Binder mutations against small ribosomal subunit protein uS17

The target is small ribosomal subunit protein uS17: MSQRGNRKTQVGVVVSDKMDKTVVVRVSHLVKHPVYNKYIKRSVKYKAHDTDNSCKTGDRVLIVETRPLSKDKRWKVRQIIDRVE

The starting design is a 71-residue minibinder: SVEYHVRQFMHDSDFRAFARREGLSPLESRRLLRVTIRRMLADPSVDDTADFMDYLRRIYRLVRAGEVSLQ

Co-folded model of the target and the binder:
């Protein structure tokens, strides 16, 4: 059972792991350019809670939307999909 | 949202021309589009403003090489 807007998930790459229990994740989406009618990739950065400080920059992670944990943190790392070597 | 984009691309003239040149059936076309969209969006190494059709041609090359499955 899933409801739109309750618990969205995103996949992205950790681009910063400098903060305690917080990572910055770059998430990408496909956007249609309105003038050229071409689809291009665009990225957005999100802060996500990393409870165990287990994520490292370069890791590919699954984040899930949650209630705001702080002013601009409303995502949580659910899973590390691929670790950087 | 992946299926929304698949439907849009099935009508896109650039993709339709590609599918025609490569002899792709509608089923193969939809499968290729799904794999391409999912990989492009999940792969953080693909640069911002990267063109979708350029990336799709790269994925198709891997499919032809047997390195990516459309199943």
């Amino acid at each position: 059972m899933s409801q739109r807007g309750n618990r969205k998930t995103q996949v992205g790459v950790v681009v910063s792991d400098k903060m305690d229990k917080t990572v910055v994740v770059r998430v990408s989406h496909l956007v249609k350019h309105p003038v050229y009618n071409k689809y291009i990739k665009r990225s957005v950065k999100y802060k996500a809670h990393d409870t165990d400080n287990s994520c490292k920059t370069g890791d590919r992670v699954l984040i899930v939307e949650t209630r705001p944990l702080s002013k601009d943190k409303r995502w949580k790392v659910r899973q590390i999909i691929d670790r950087v070597e | 949202s992946v299926e929304y984009h698949v439907r849009q691309f099935m009508h896109d003239s650039d993709f339709r021309a590609f599918a025609r040149r490569e002899g792709l059936s509608p089923l193969e076309s939809r499968r290729l589009l799904r794999v391409t969209i999912r990989r492009m969006l999940a792969d953080p190494s693909v640069d911002d403003t990267a063109d979708f059709m350029d990336y799709l041609r790269r994925i198709y090359r891997l499919v032809r090489a047997g390195e990516v499955s459309l199943q």

All structures and binding changes described here are a computational model's predictions, not experimental observations.

The first design carries D48E in a binder loop. It is predicted to bind about as well as the reference, meaning the best design so far, which for now is the starting sequence. Glutamate keeps the negative charge and adds a methylene group. Neither version docks convincingly, so there are no contacts to compare, and D48 stays.

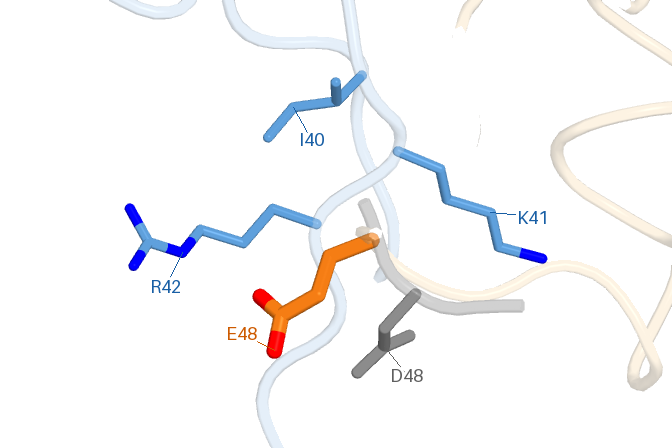
D48E near target I40, K41 and R42, with the old binder laid onto the new pose; the old side chain is gray, the new one orange and target residues blue. Only one of the repeated predictions is pictured each time, with dashes for its possible hydrogen bonds; the discussion ignores those that don't recur across predictions.

In this binder, M40E is predicted to reduce binding. It replaces a flexible, hydrophobic side chain in helix 3 with a charged one. The model cannot place either version reliably on the target, so contacts do not explain the drop. Methionine is kept.

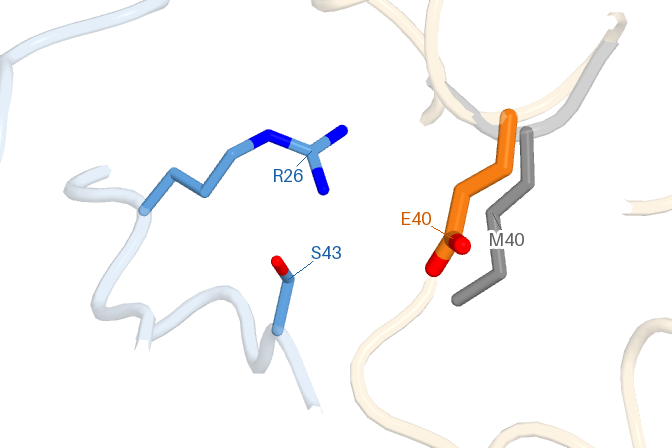
M40E with target R26 and S43, the old binder laid onto the new pose.

Per the model, V46D probably does not alter affinity for the target. A small hydrophobic loop residue becomes an acid, and the binder's placement is uncertain both before and after. The tie says little about what this position prefers, and the reference is unchanged.

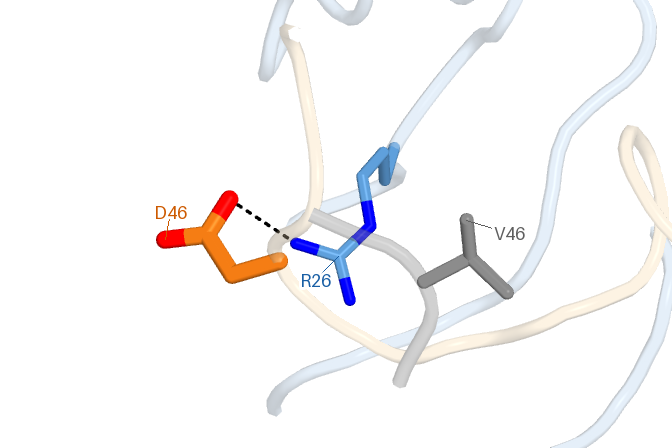
V46D with target R26, the old binder laid onto the new pose.

The D12F variant is expected to bind the target more avidly than the reference. The binder now has a well-defined pose, with F12 in a loop resting against target N37 and Y39. An aromatic ring is a plausible partner for tyrosine, although removing the aspartate could matter as much as adding the ring. This design becomes the reference.

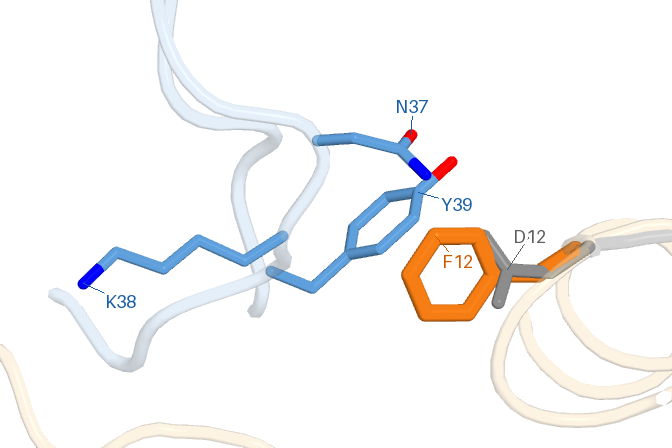
D12F with target N37, K38 and Y39, the old binder laid onto the new pose.

In helix 3 of this binder, L41K is predicted to reduce binding. Leucine lies against target S28, H29 and L30, whereas lysine keeps only the contact with S28. A branched hydrocarbon seems to cover this stretch of strand better than a slender chain with a charged tip. L41 stays.

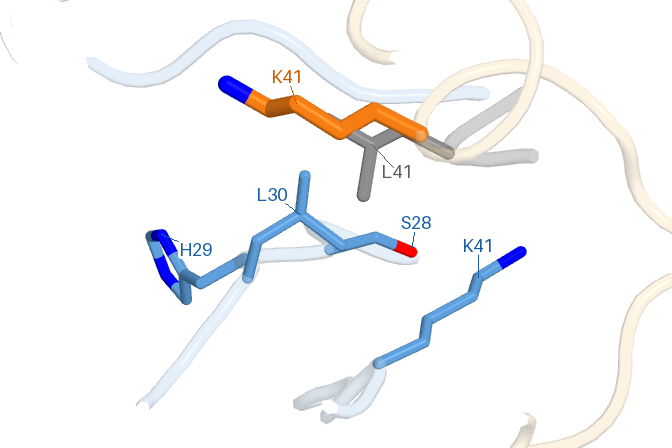
L41K with target S28, H29, L30 and K41.

Per the model, F12S probably leaves affinity about where it is. Serine gives up the ring's contacts with target N37 and Y39, and binder S13 loses its hydrogen bond to N37. Elsewhere, binder T49 comes to rest on target I40, which may compensate. The ring appears dispensable, but a tie leaves F12 in the reference.

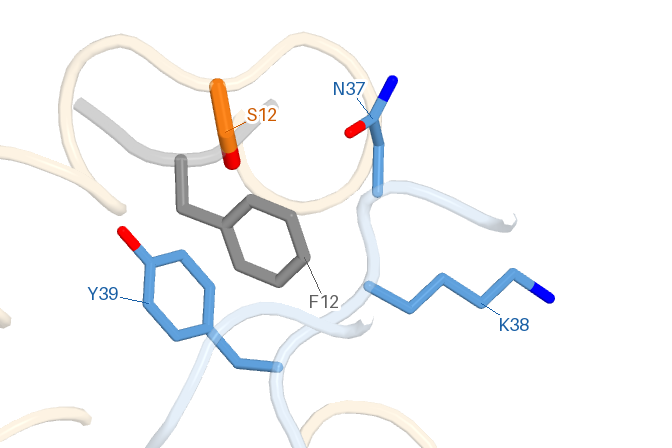
F12S with target N37, K38 and Y39.

The L41R variant is predicted to bind far less avidly than the reference. Where leucine covers target S28, H29 and L30, arginine leaves the whole binder without a reliable placement. Its large, charged guanidinium group is probably a poor substitute for compact hydrophobic packing, and the mutation is dropped.

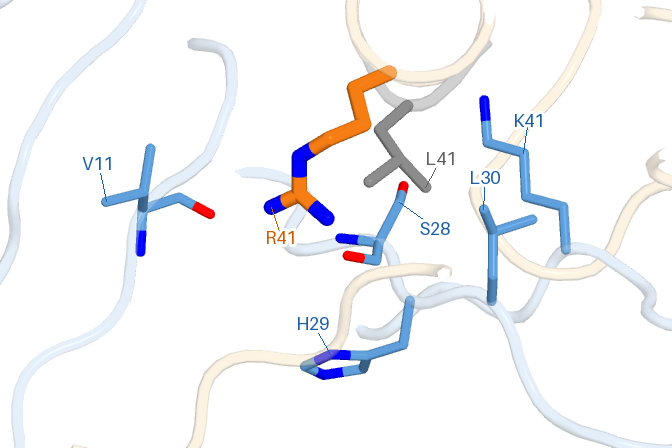
L41R laid onto the earlier design's pose, with target V11, S28, H29, L30 and K41.

In this binder, D48A is expected to reduce binding. In the reference, D48 sits against target R42 and S43 and forms hydrogen bonds with both the backbone and the side chain of S43. Alanine's methyl group cannot make such bonds, and the docking becomes uncertain. Aspartate looks like a polar anchor and is retained.

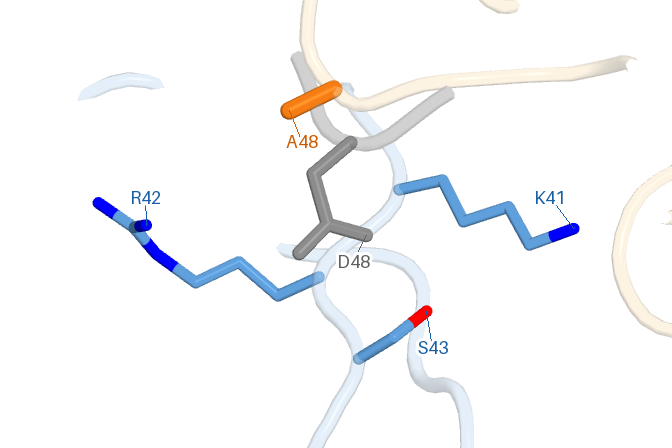
D48A with target K41, R42 and S43.

Per the model, F12I probably lowers affinity sharply. The pose in which phenylalanine meets target N37 and Y39 gives way to no dependable arrangement. Since serine is tolerated, losing the ring cannot be the whole reason. Isoleucine branches close to the backbone and may not suit this loop's shape, though the contacts cannot confirm that. F12 remains.

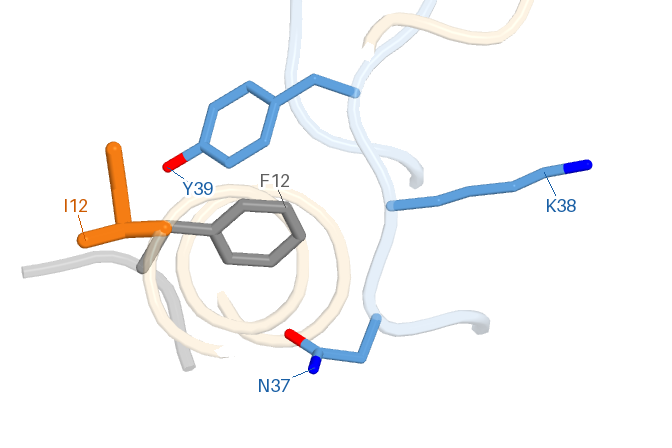
F12I laid onto the earlier design's pose, with target N37, K38 and Y39.

The T49G variant is predicted to bind more avidly than the reference. Both residues make the same backbone-to-backbone hydrogen bond with target K41, and binder H5 loses its contact with target L30, so the contacts do not account for the gain. Glycine's conformational freedom may let the loop lie more comfortably along the target strand. T49G joins D12F in the reference.

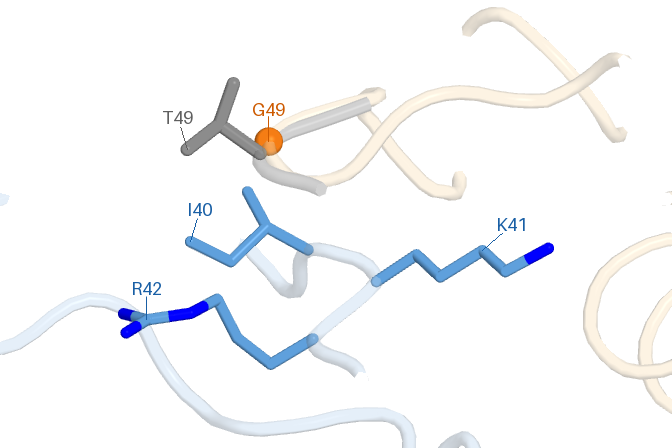
T49G with target I40, K41 and R42.

In this binder, D14H makes no clear difference to predicted binding. The aspartate in helix 2 only grazes target N37, while histidine forms a hydrogen bond with it. Such a bond can be worth little when it merely replaces bonds to water, which may be the case here. The mutation is not carried forward.

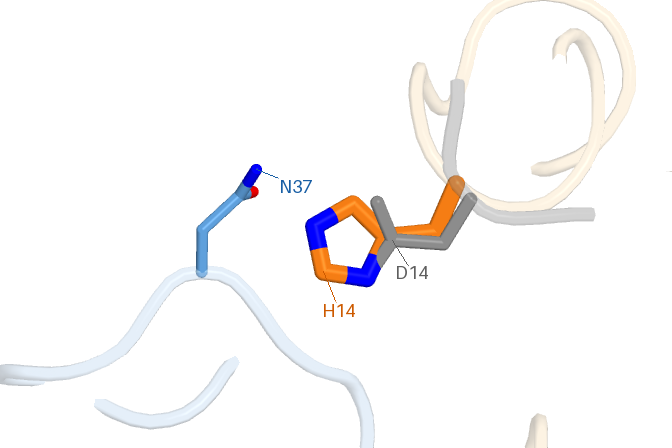
D14H with target N37.

Per the model, L41A probably lowers affinity for the target. Leucine's packing against target S28, H29 and L30 shrinks to glancing contacts with S28 and K41. Alanine favors helices and adds no charge, so the loss suggests that leucine's hydrophobic bulk is useful in itself. The reference keeps L41.

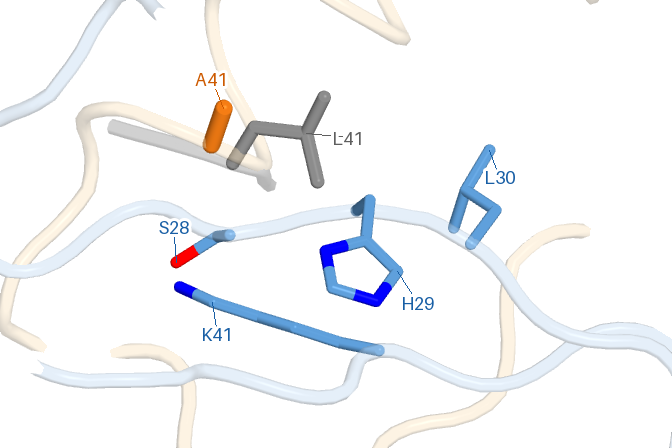
L41A with target S28, H29, L30 and K41.

The S13D variant is expected to bind about as well as the reference. The serine in helix 2 hydrogen-bonds to target N37, whereas aspartate makes no lasting contact. Together with D14H, this suggests that one hydrogen bond more or less to N37 matters little. S13 stays.

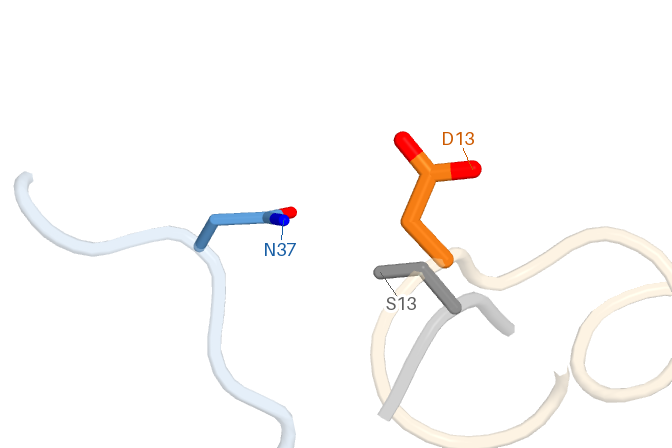
S13D with target N37.

In this binder, L41E is predicted to reduce binding. Glutamate only brushes target V13, S28 and K41, in place of leucine's fuller contact with S28, H29 and L30. Even with a target lysine nearby, a negative charge does not seem to repay the lost packing. Leucine is kept, having outperformed charges of both signs.

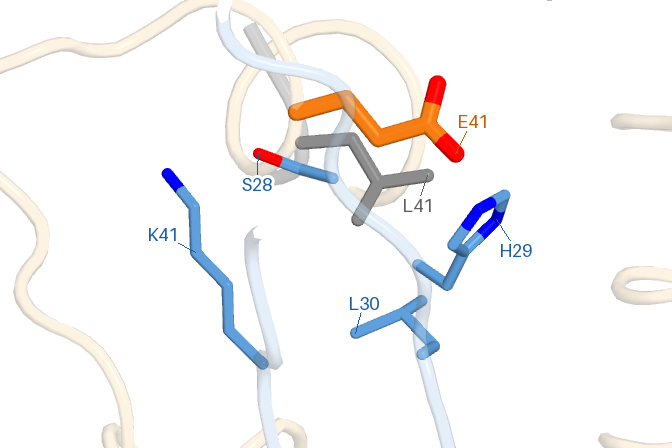
L41E with target S28, H29, L30 and K41.

Per the model, S69P probably does not alter affinity. The position lies in a loop near the binder's C-terminus, and neither residue keeps in contact with the target. Proline restricts the backbone, apparently without consequence for the interface, and the reference stands.

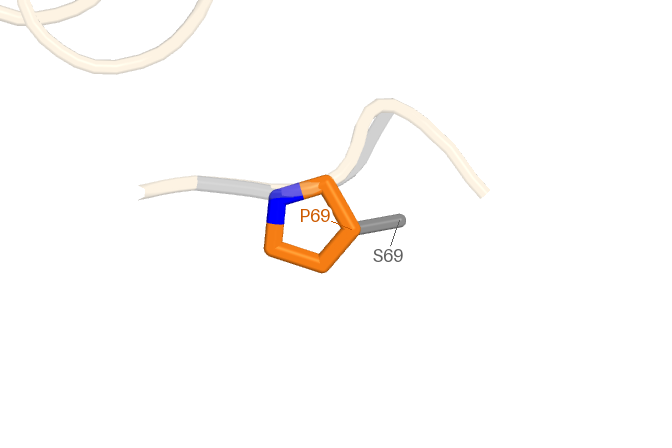
S69P with the old binder laid onto the new pose and no target residue close enough to draw.

The M40Y variant is predicted to bind about as well as the reference. Methionine rests on target L30, and its backbone hydrogen-bonds to target K41. Tyrosine keeps both interactions, adds packing against I40 and K41, and bonds to the K41 backbone, while binder H5 regains L30. However, binder L41 loses L30, and binder A50 loses its backbone bond with K41. The gains and losses may cancel, and M40 stays.

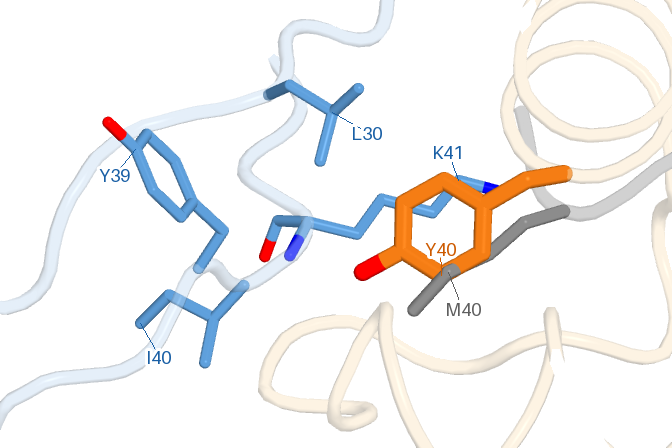
M40Y with target L30, Y39, I40 and K41.

In this binder, A42F is predicted to boost binding. The alanine in helix 3 has no consistent contact with the target, but phenylalanine reaches target V11, V13 and R60. The valines offer a hydrophobic surface, and arginine can lie against an aromatic ring. This added packing seems to outweigh the loss of a hydrogen bond from the binder's D43 backbone to target K41. The reference is now D12F+A42F+T49G.

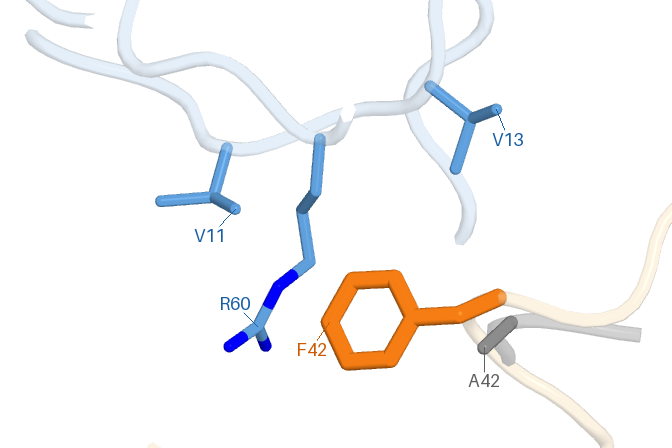
A42F with target V11, V13 and R60.

Per the model, P44Q probably boosts affinity for the target. The loop proline only skims target R26, whereas glutamine hydrogen-bonds to it and lies against target V13. The binder's D43 backbone also recovers its bond to target K41. Glutamine's reach and its amide, a good acceptor for arginine, may both help, as may freeing the loop from proline. P44Q is added to the reference.

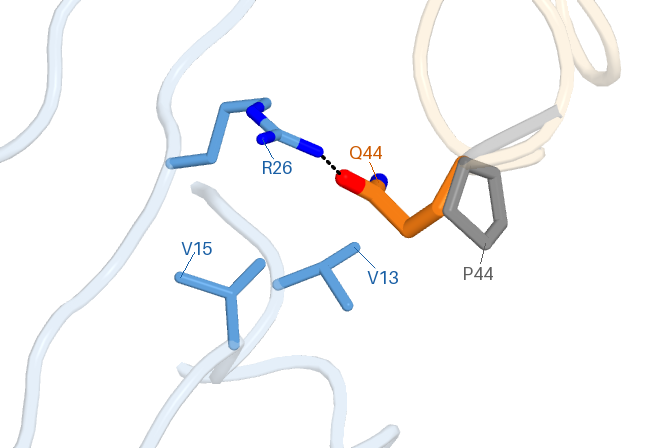
P44Q with target V13, V15 and R26.

The V46Y variant is expected to bind far less avidly than the reference. Valine both nestles against target K41 and bonds to it through the backbone, while tyrosine keeps only the bond. Binder D43 loses its backbone bond to K41, and binder R38 comes close to target R60, bringing positive charges together. The larger ring may disturb the loop's fit around the lysine. V46 is retained.

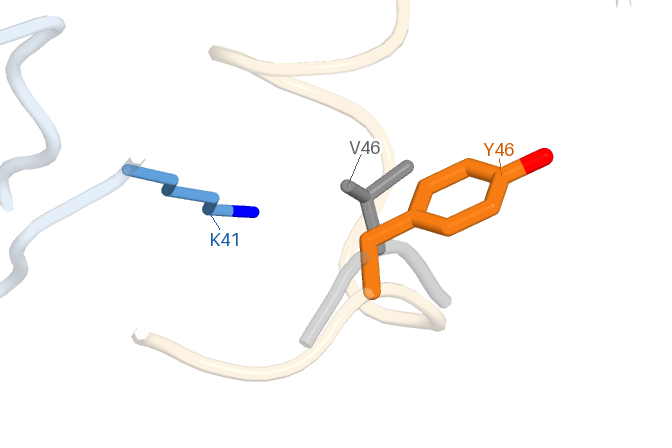
V46Y with target K41.

The best design overall is D12F+A42F+P44Q+T49G, which has a confidently modelled interface and is predicted to bind far better than the start: SVEYHVRQFMHFSDFRAFARREGLSPLESRRLLRVTIRRMLFDQSVDDGADFMDYLRRIYRLVRAGEVSLQ

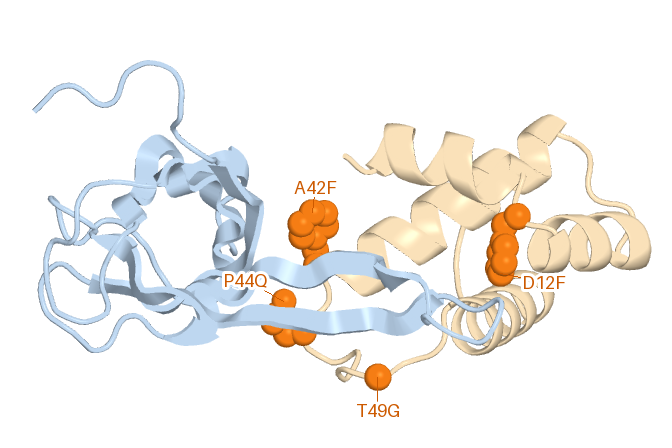
The whole final complex, with the target pale blue, the binder pale orange and side chains that differ from the start shown as orange spheres.

The predictions favor a binder that follows the target strand from Y39 to S43, largely through hydrogen bonds. The backbones of binder D43, M40 and V46 bond to target K41, binder G49 and A50 pair with the K41 backbone, and binder F52 pairs with that of target Y39. At either end, binder D48 bonds to target S43 and binder D51 forms a salt bridge with target K38. This loop does best with a compact hydrophobic residue at 46, a hydrogen-bonding aspartate at 48 and glycine at 49. The ties for V46D and D48E come from a binder without a clear pose, so they do not establish tolerance in this interface.

The predictions also favor hydrophobic cover for the neighboring strands. Binder H5, F9, I37, M40 and F52 surround target L30, though of these only M40 is varied, with tyrosine an even trade. Leucine is the best residue tried at binder position 41, against target S28 and H29. An aromatic ring at 42 suits target V11, V13 and R60, and glutamine at 44 reaches both V13 and R26. Near target N37 and Y39, binder position 12 accepts phenylalanine or serine, and individual hydrogen bonds to N37 seem to count for little.

The binder substitutions to avoid, by these predictions, are charged residues or alanine at 41, glutamate at 40, alanine at 48, tyrosine at 46, and isoleucine or aspartate at 12. Added contacts appear most useful when they reach uncovered target surface while leaving the backbone pairing at target K41 intact.